Substitutions in a nanobody against a Domibacillus IDEAL domain-containing protein

The target is an IDEAL domain-containing protein from Domibacillus: MFNYGDWVYAVSNNTLVIGYIENISFSRDLIFITKVASYVKGHPVWQKPIRATCSMDSVSHMDVTLEKEDWDSLIDLAIFTGDKEWFHQLTERKLLDA

The starting nanobody, numbered sequentially along its chain, is: QVQLVESGGGLVQPGGSLRLSCAASRSISRSGVMGWYRQAPGKERESVASHVLPNFPDYADSVKGRFTISRDNAKNTVYLQMNSLKPEDTAVYYCTTAPNVFGPYSWGQGTQVTVSS

Every structure and binding outcome described here is a computational prediction, and none is measured.

Q: How do V52L, L53Y and G103A change the starting design's affinity?

A: They are predicted to lower it greatly. In the binder's CDR2, Val52 and Leu53 lie against target Tyr9 and Leu16, and Val52 also reaches Tyr39. Gly103 in CDR3 has no lasting contact. Larger side chains could crowd this patch, but the variant has no reliable placement to inspect.

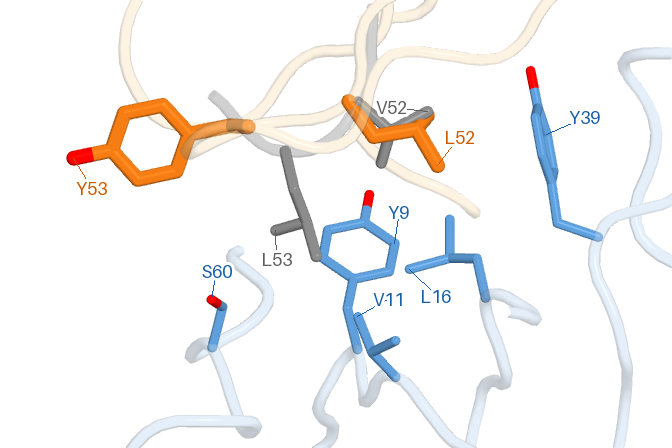
V52L and L53Y with target Tyr9, Leu16 and Tyr39; old side chains are gray, new ones orange and target residues blue. In every panel, a dashed line is a polar contact in that particular model; the discussion ignores those that don't recur across predictions.

Q: Would the binder bind better or worse after V52L, F56I and V101I?

A: Far worse, the prediction says. Besides changing position 52, this removes the CDR2 ring covering target Val11, Asn14, Thr15 and Leu16. It also enlarges CDR3's Val101, which nestles against target Tyr9, Ile18 and Tyr39. No dependable complex emerges, so preserving hydrophobic character alone seems insufficient.

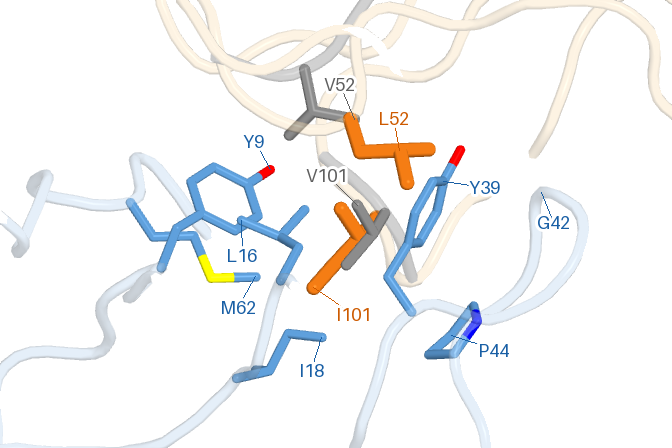
V101I and V52L with target Tyr9, Leu16, Ile18 and Tyr39.

Q: Do L53P and F102Y rate as positive, negative or null for affinity?

A: Strongly negative, most likely. Proline constrains the backbone where Leu53 meets target Tyr9 and Leu16. Tyrosine adds a hydroxyl to Phe102, a CDR3 residue surrounded by hydrophobic target Ile18, Trp46, Met62 and Leu66. Either could explain why the binding arrangement becomes uncertain.

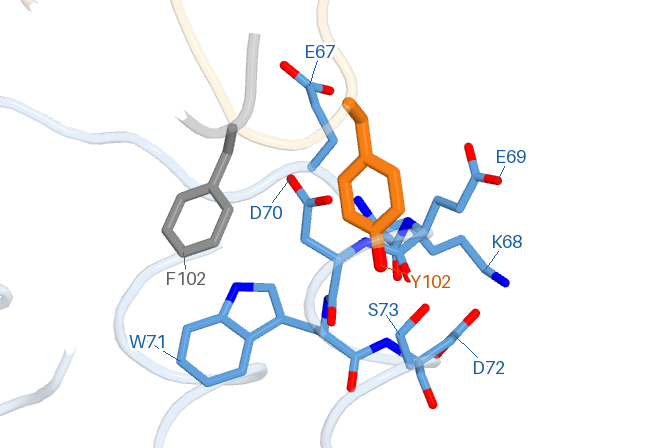
F102Y with target residues Glu67 through Ser73.

Q: In short, what is the expected effect of S29I and N100L?

A: They are expected to diminish binding greatly. Ser29 in CDR1 has no consistent partner, while Asn100 in CDR3 rests on target Met62 and Val64. Leucine looks suitable for those nonpolar neighbors, yet the variant finds no convincing position. The contacts do not explain this.

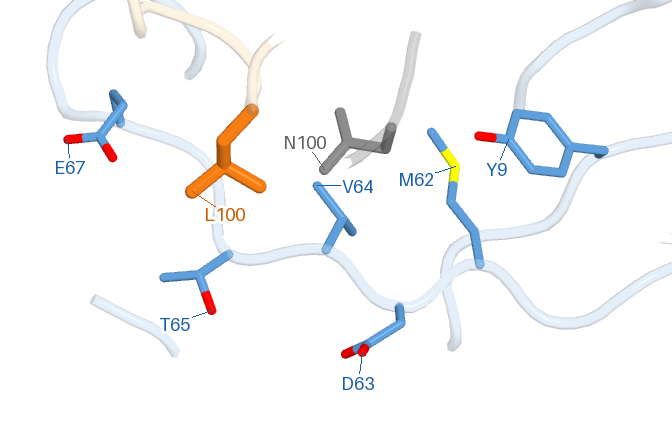
N100L with target Tyr9, Met62 and Val64.

Q: Should I prioritize V33D and V101N?

A: No, predicted binding falls sharply. Binder Val33 grazes target Tyr9 and Tyr39, and Val101 sits against both while hydrogen bonding to Tyr9 through its backbone. The complex becomes uncertain, plausibly because charged and polar groups are costly to bury against these rings.

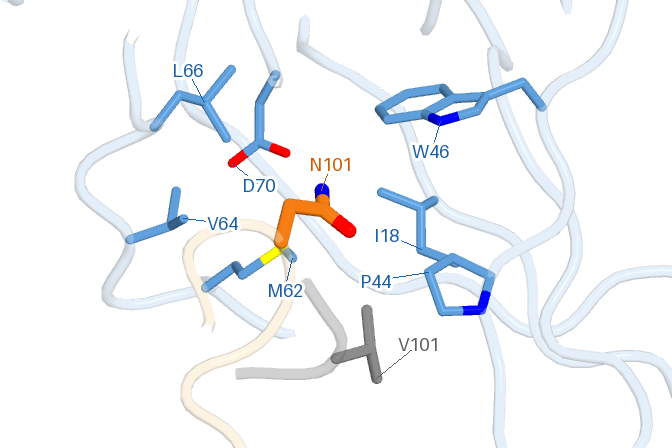
V101N with target Ile18, Pro44, Trp46 and Met62.

Q: What do D58S and F102L do to affinity?

A: They probably leave it about unchanged. Serine gives up the faint contacts of CDR2's Asp58 with target Tyr39 and Lys41. Leu102 keeps target Trp46 and Met62 but trades Ile18 and Leu66 for Pro44 and Asp70, while framework Tyr37 gains target His43. Another hydrophobic side chain can apparently serve here. The starting design remains the current lead.

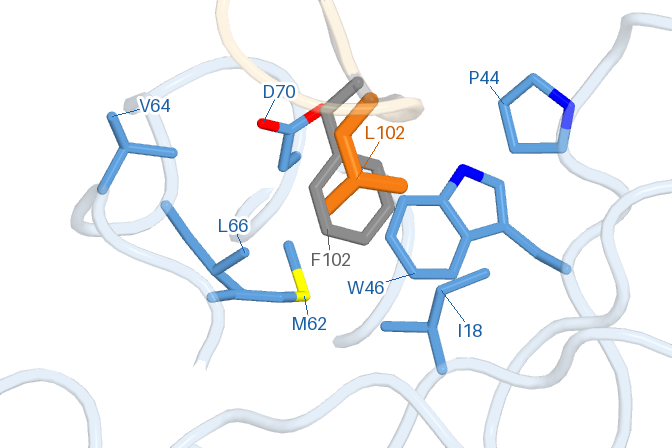
F102L with target Ile18, Pro44, Trp46, Met62, Leu66 and Asp70.

Q: Is binding better or worse with V33Y, F56Y and V101I?

A: Much worse, according to the prediction. Binder positions 33 and 101 both grow beside target Tyr9 and Tyr39, and the ring at 56 gains a hydroxyl near target Val11 and Leu16. Crowding is plausible, although there is no trustworthy placement to confirm it.

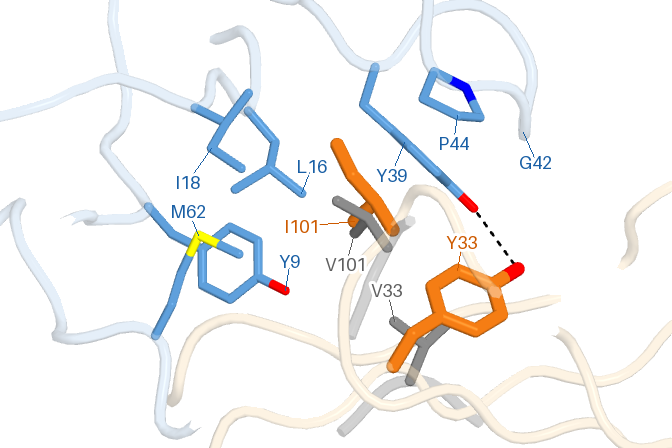
V101I and V33Y with target Tyr9, Ile18 and Tyr39.

Q: How would you rate S50G and N100Y for affinity?

A: Very negative, most likely. Glycine removes the small CDR2 side chain that touches target Tyr39, and tyrosine puts a large ring where Asn100 meets target Met62 and Val64. The variant cannot be placed with confidence, and either substitution could be responsible.

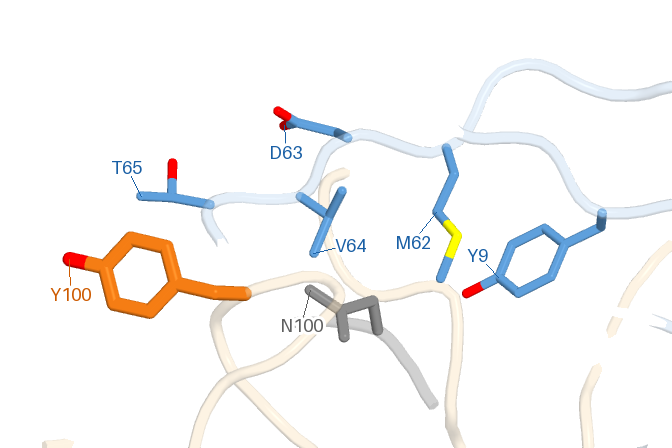
N100Y with target Tyr9, Met62 and Val64.

Q: For my report, what should I expect from V52A and F102Y?

A: Expect much weaker binding, with no well-defined complex. Alanine offers less surface to target Tyr9, Leu16 and Tyr39 than Val52 does. Both variants containing F102Y fare badly, suggesting that its hydroxyl suits the hydrophobic site around target Trp46 poorly, though neither tests it alone.

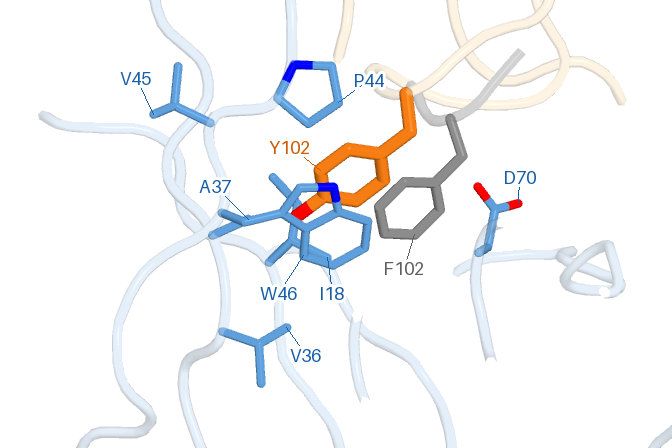
F102Y with target Ile18, Pro44 and Trp46.

Q: Do L53Y and P57L deserve priority?

A: Yes, predicted binding rises, and this becomes the current lead. The contacts do not show why. Tyr53 only brushes target Tyr9 and Ser60, whereas leucine lay against Tyr9 and Leu16. CDR2 position 57 has no lasting contact before or after. Binder Ser31 even loses target Tyr9 and Met62, and Phe56 loses Asn14. Removing proline may relax the loop, but the pair shares the credit.

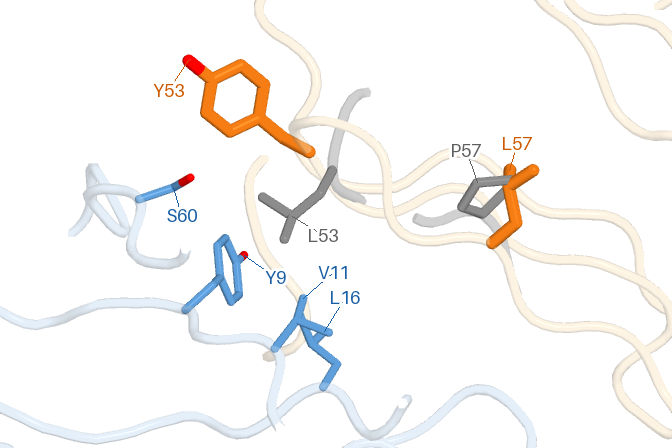
L53Y and P57L with target Tyr9, Val11, Leu16 and Ser60.

Q: How do G32D, V52L and P54R change the current lead's affinity?

A: They probably lower it. Position 32 in CDR1 makes no regular contact either way. Leu52 keeps target Leu16 and Tyr39 but loses Tyr9. In CDR2, Pro54 merely skims target Ser60, while the longer arginine hydrogen bonds to the backbone of target Asp57. Binder Phe56 and Asp58 also gain target Asn14 and Tyr39, respectively, but these additions apparently do not compensate.

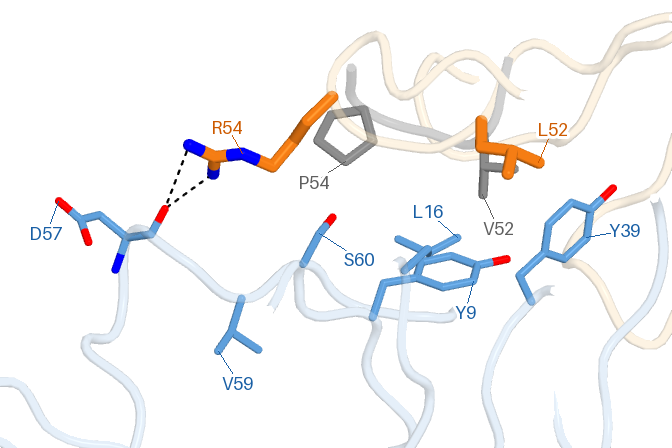
V52L and P54R with target Tyr9, Leu16, Tyr39 and Asp57.

Q: Would the binder bind better or worse with V52L and P54R alone?

A: Worse, in the prediction, so G32D is not needed for a decline. Leu52 again loses target Tyr9, and Arg54 bonds to the backbone of target Asp57 and Val59. Binder Ser31 recovers its backbone hydrogen bond to target Tyr9, and Tyr53 settles against Tyr9 and Leu16. New contacts do not guarantee improvement.

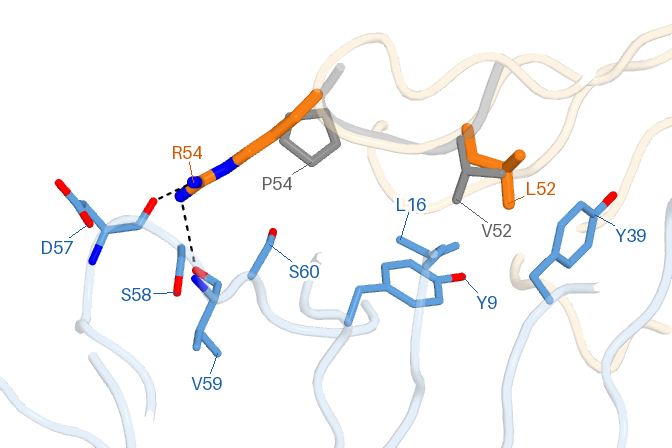
V52L and P54R with target Leu16, Tyr39, Asp57 and Val59.

Q: Are V52W, F56L and V101F positive, negative or null?

A: Strongly negative, most likely, with no credible placement. Two bulky rings replace binder valines that share target Tyr9 and Tyr39, probably overfilling that space. Meanwhile, position 56 loses the ring that covers target Val11, Thr15 and Leu16.

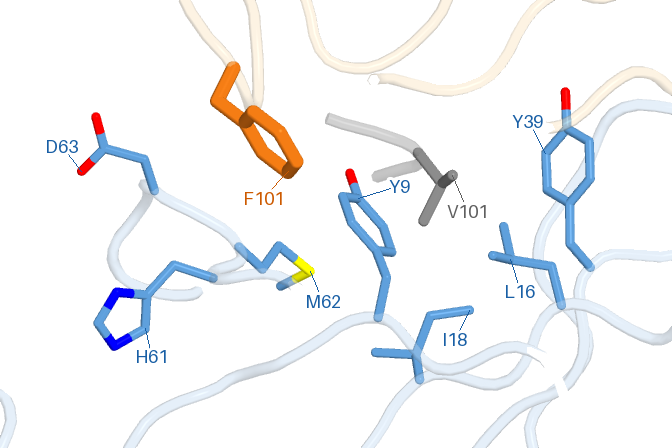
V101F with target Tyr9, Ile18 and Tyr39.

Q: Briefly, what effect is expected from V52L, P54R and Y105K?

A: They are expected to enhance binding greatly, and all three join the current lead. In CDR3, Tyr105 scarcely reaches target Gly42, whereas flexible lysine donates a hydrogen bond to its backbone. Leu52 holds target Leu16 and Tyr39 without Tyr9, and Arg54 lies along Val11 and Ser58 while bonding to the Asp57 backbone. Binder Ser31 and Tyr53 engage target Tyr9, although Ser50 loses a hydrogen bond to Tyr39. Since V52L and P54R alone fare worse, Y105K makes the difference in this combination, perhaps through its new bond.

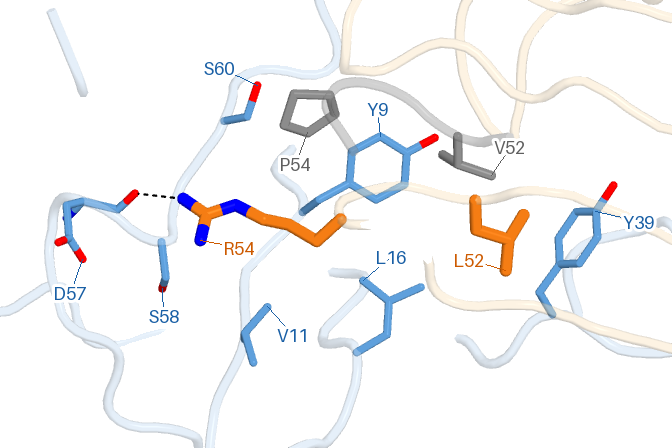
V52L and P54R with target Val11, Leu16, Tyr39, Asp57 and Ser58.

Q: Should I put I28S, Y53L and G103S high on my list?

A: No, predicted binding drops steeply. Positions 28 in CDR1 and 103 in CDR3 have no stable contacts before or after. Leu53 keeps target Tyr9 and Ser60 but loses Leu16 and tyrosine's hydrogen bond to the Ser58 backbone. Binder Asn100 also loses its bond to the target Met62 backbone, while Ser50 regains one to Tyr39. Tyrosine's hydroxyl seems useful, though the serines could also disturb their loops.

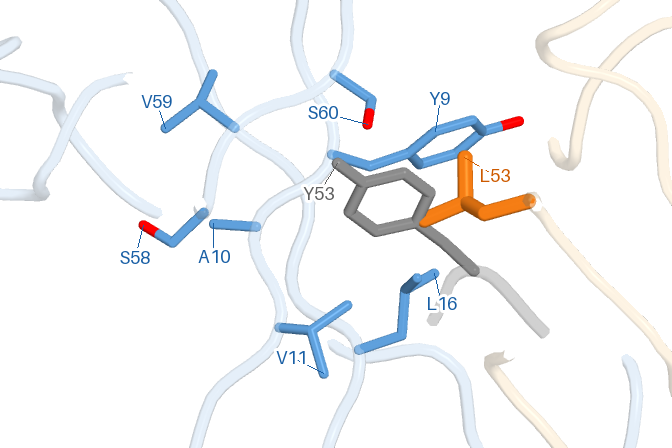
Y53L with target Tyr9, Leu16, Ser58 and Ser60.

Q: What happens to affinity with F56M, D58R and N100S?

A: It probably falls a long way, and the placement becomes unreliable. Methionine replaces the flat ring over target Val11 and Leu16, arginine reverses the charge beside target Tyr39, and serine may be too short to keep Asn100's bond to the target Met62 backbone. Their effects cannot be separated.

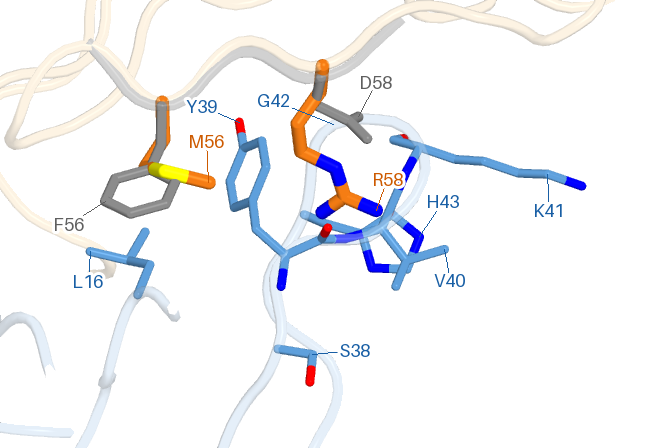
F56M and D58R with target Leu16, Tyr39 and Lys41.

Q: After S31I and F102L, would the nanobody bind better or worse?

A: Far worse in the model, which finds no secure arrangement. In the current lead, CDR1's Ser31 hydrogen bonds to target Tyr9, Ser60 and the His61 backbone, and isoleucine brings bulk without a hydroxyl. Phe102 now spans target Trp7, Ile18, Pro44, Trp46, Met62, Val64 and Leu66. The earlier tolerance of F102L casts suspicion on S31I, but that was a different background.

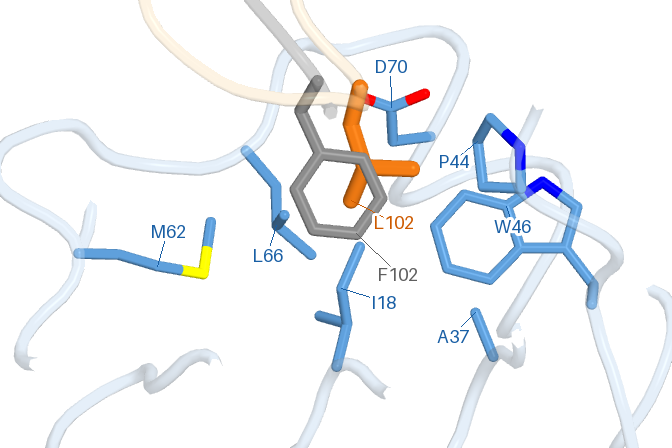
F102L with target Ile18, Pro44, Trp46, Met62 and Leu66.

Q: What rating do R54H and F56L get for affinity?

A: Heavily negative, most likely. Histidine may fall short of the target Asp57 backbone that Arg54 reaches, and leucine offers less surface than Phe56 to target Val11, Asn14, Thr15 and Leu16. With no firm placement, both explanations remain inferences.

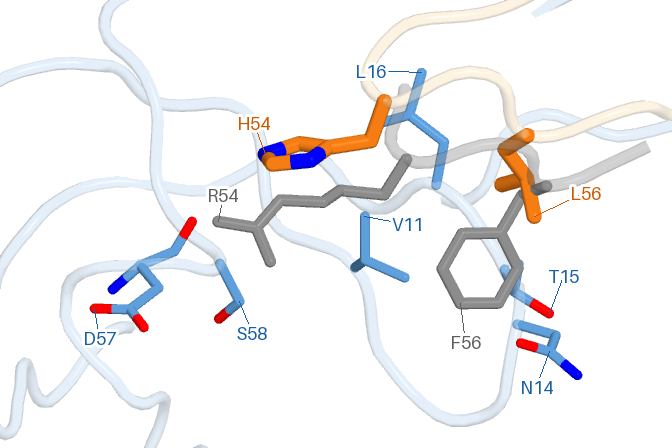
F56L and R54H with target Val11, Leu16 and Asp57.

Q: What short answer can I report for Y53G and F56N?

A: They are expected to diminish binding. Gly53 loses tyrosine's contacts, and the binder shifts. Asn56 keeps target Leu16, leaves Val11, Asn14 and Thr15, touches Tyr9 and bonds to Ser60. Binder Arg54 switches from the target Asp57 backbone to that of His61. Binder Leu52 gains target Tyr9 as Ser31 loses it, and Ser50 bonds to Tyr39. This rearrangement apparently cannot replace two aromatic side chains.

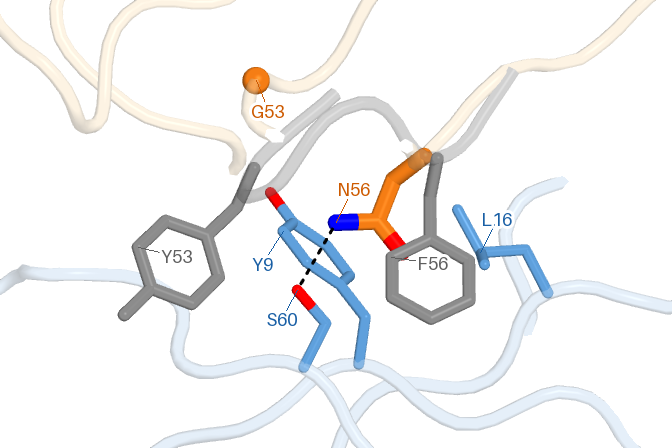
F56N and Y53G with target Tyr9, Leu16 and Ser60.

The best design overall carries V52L, L53Y, P54R, P57L and Y105K. It has a confidently modelled interface and is predicted to bind far better than the start: QVQLVESGGGLVQPGGSLRLSCAASRSISRSGVMGWYRQAPGKERESVASHLYRNFLDYADSVKGRFTISRDNAKNTVYLQMNSLKPEDTAVYYCTTAPNVFGPKSWGQGTQVTVSS

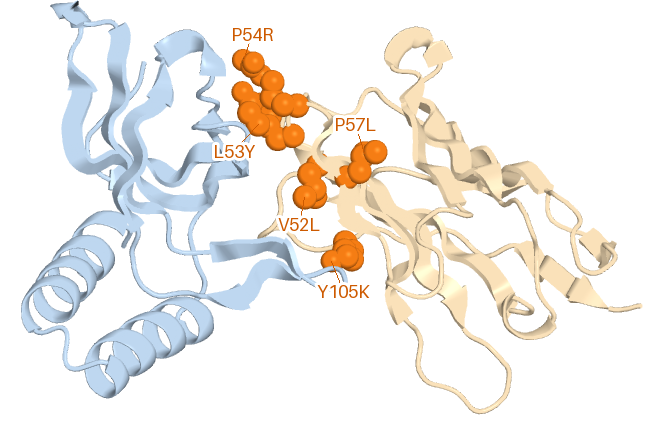
The whole final complex, with the target pale blue, the binder pale orange and side chains that differ from the start as orange spheres.

The predictions favor a closely fitted hydrophobic center on target Tyr9, Leu16, Ile18 and Tyr39, covered by medium aliphatic side chains at binder 52 and 101. They favor aromatic rings around it: Tyr53 near target Ser58 and Ser60, Phe56 over Val11 and Leu16, and Phe102 beside Trp46 and Met62, where leucine is tolerated in the starting background.

At the edges, they favor hydrogen bonds to the target's backbone: compact Ser31 to His61, Asn100 to Met62, long Arg54 to Asp57, and Tyr37 and Lys105 to Gly42. Leu52 and Arg54 pay off only alongside Lys105 in these trials, and Leu57 is retained without a direct contact.

The predictions disfavor bulky rings at binder 33, 52, 100 and 101, polar replacements at 33, 101 and 102, and replacing Ser31 or Phe56. These warnings all come from combined substitutions, so they are firmer for the combinations than for any single residue.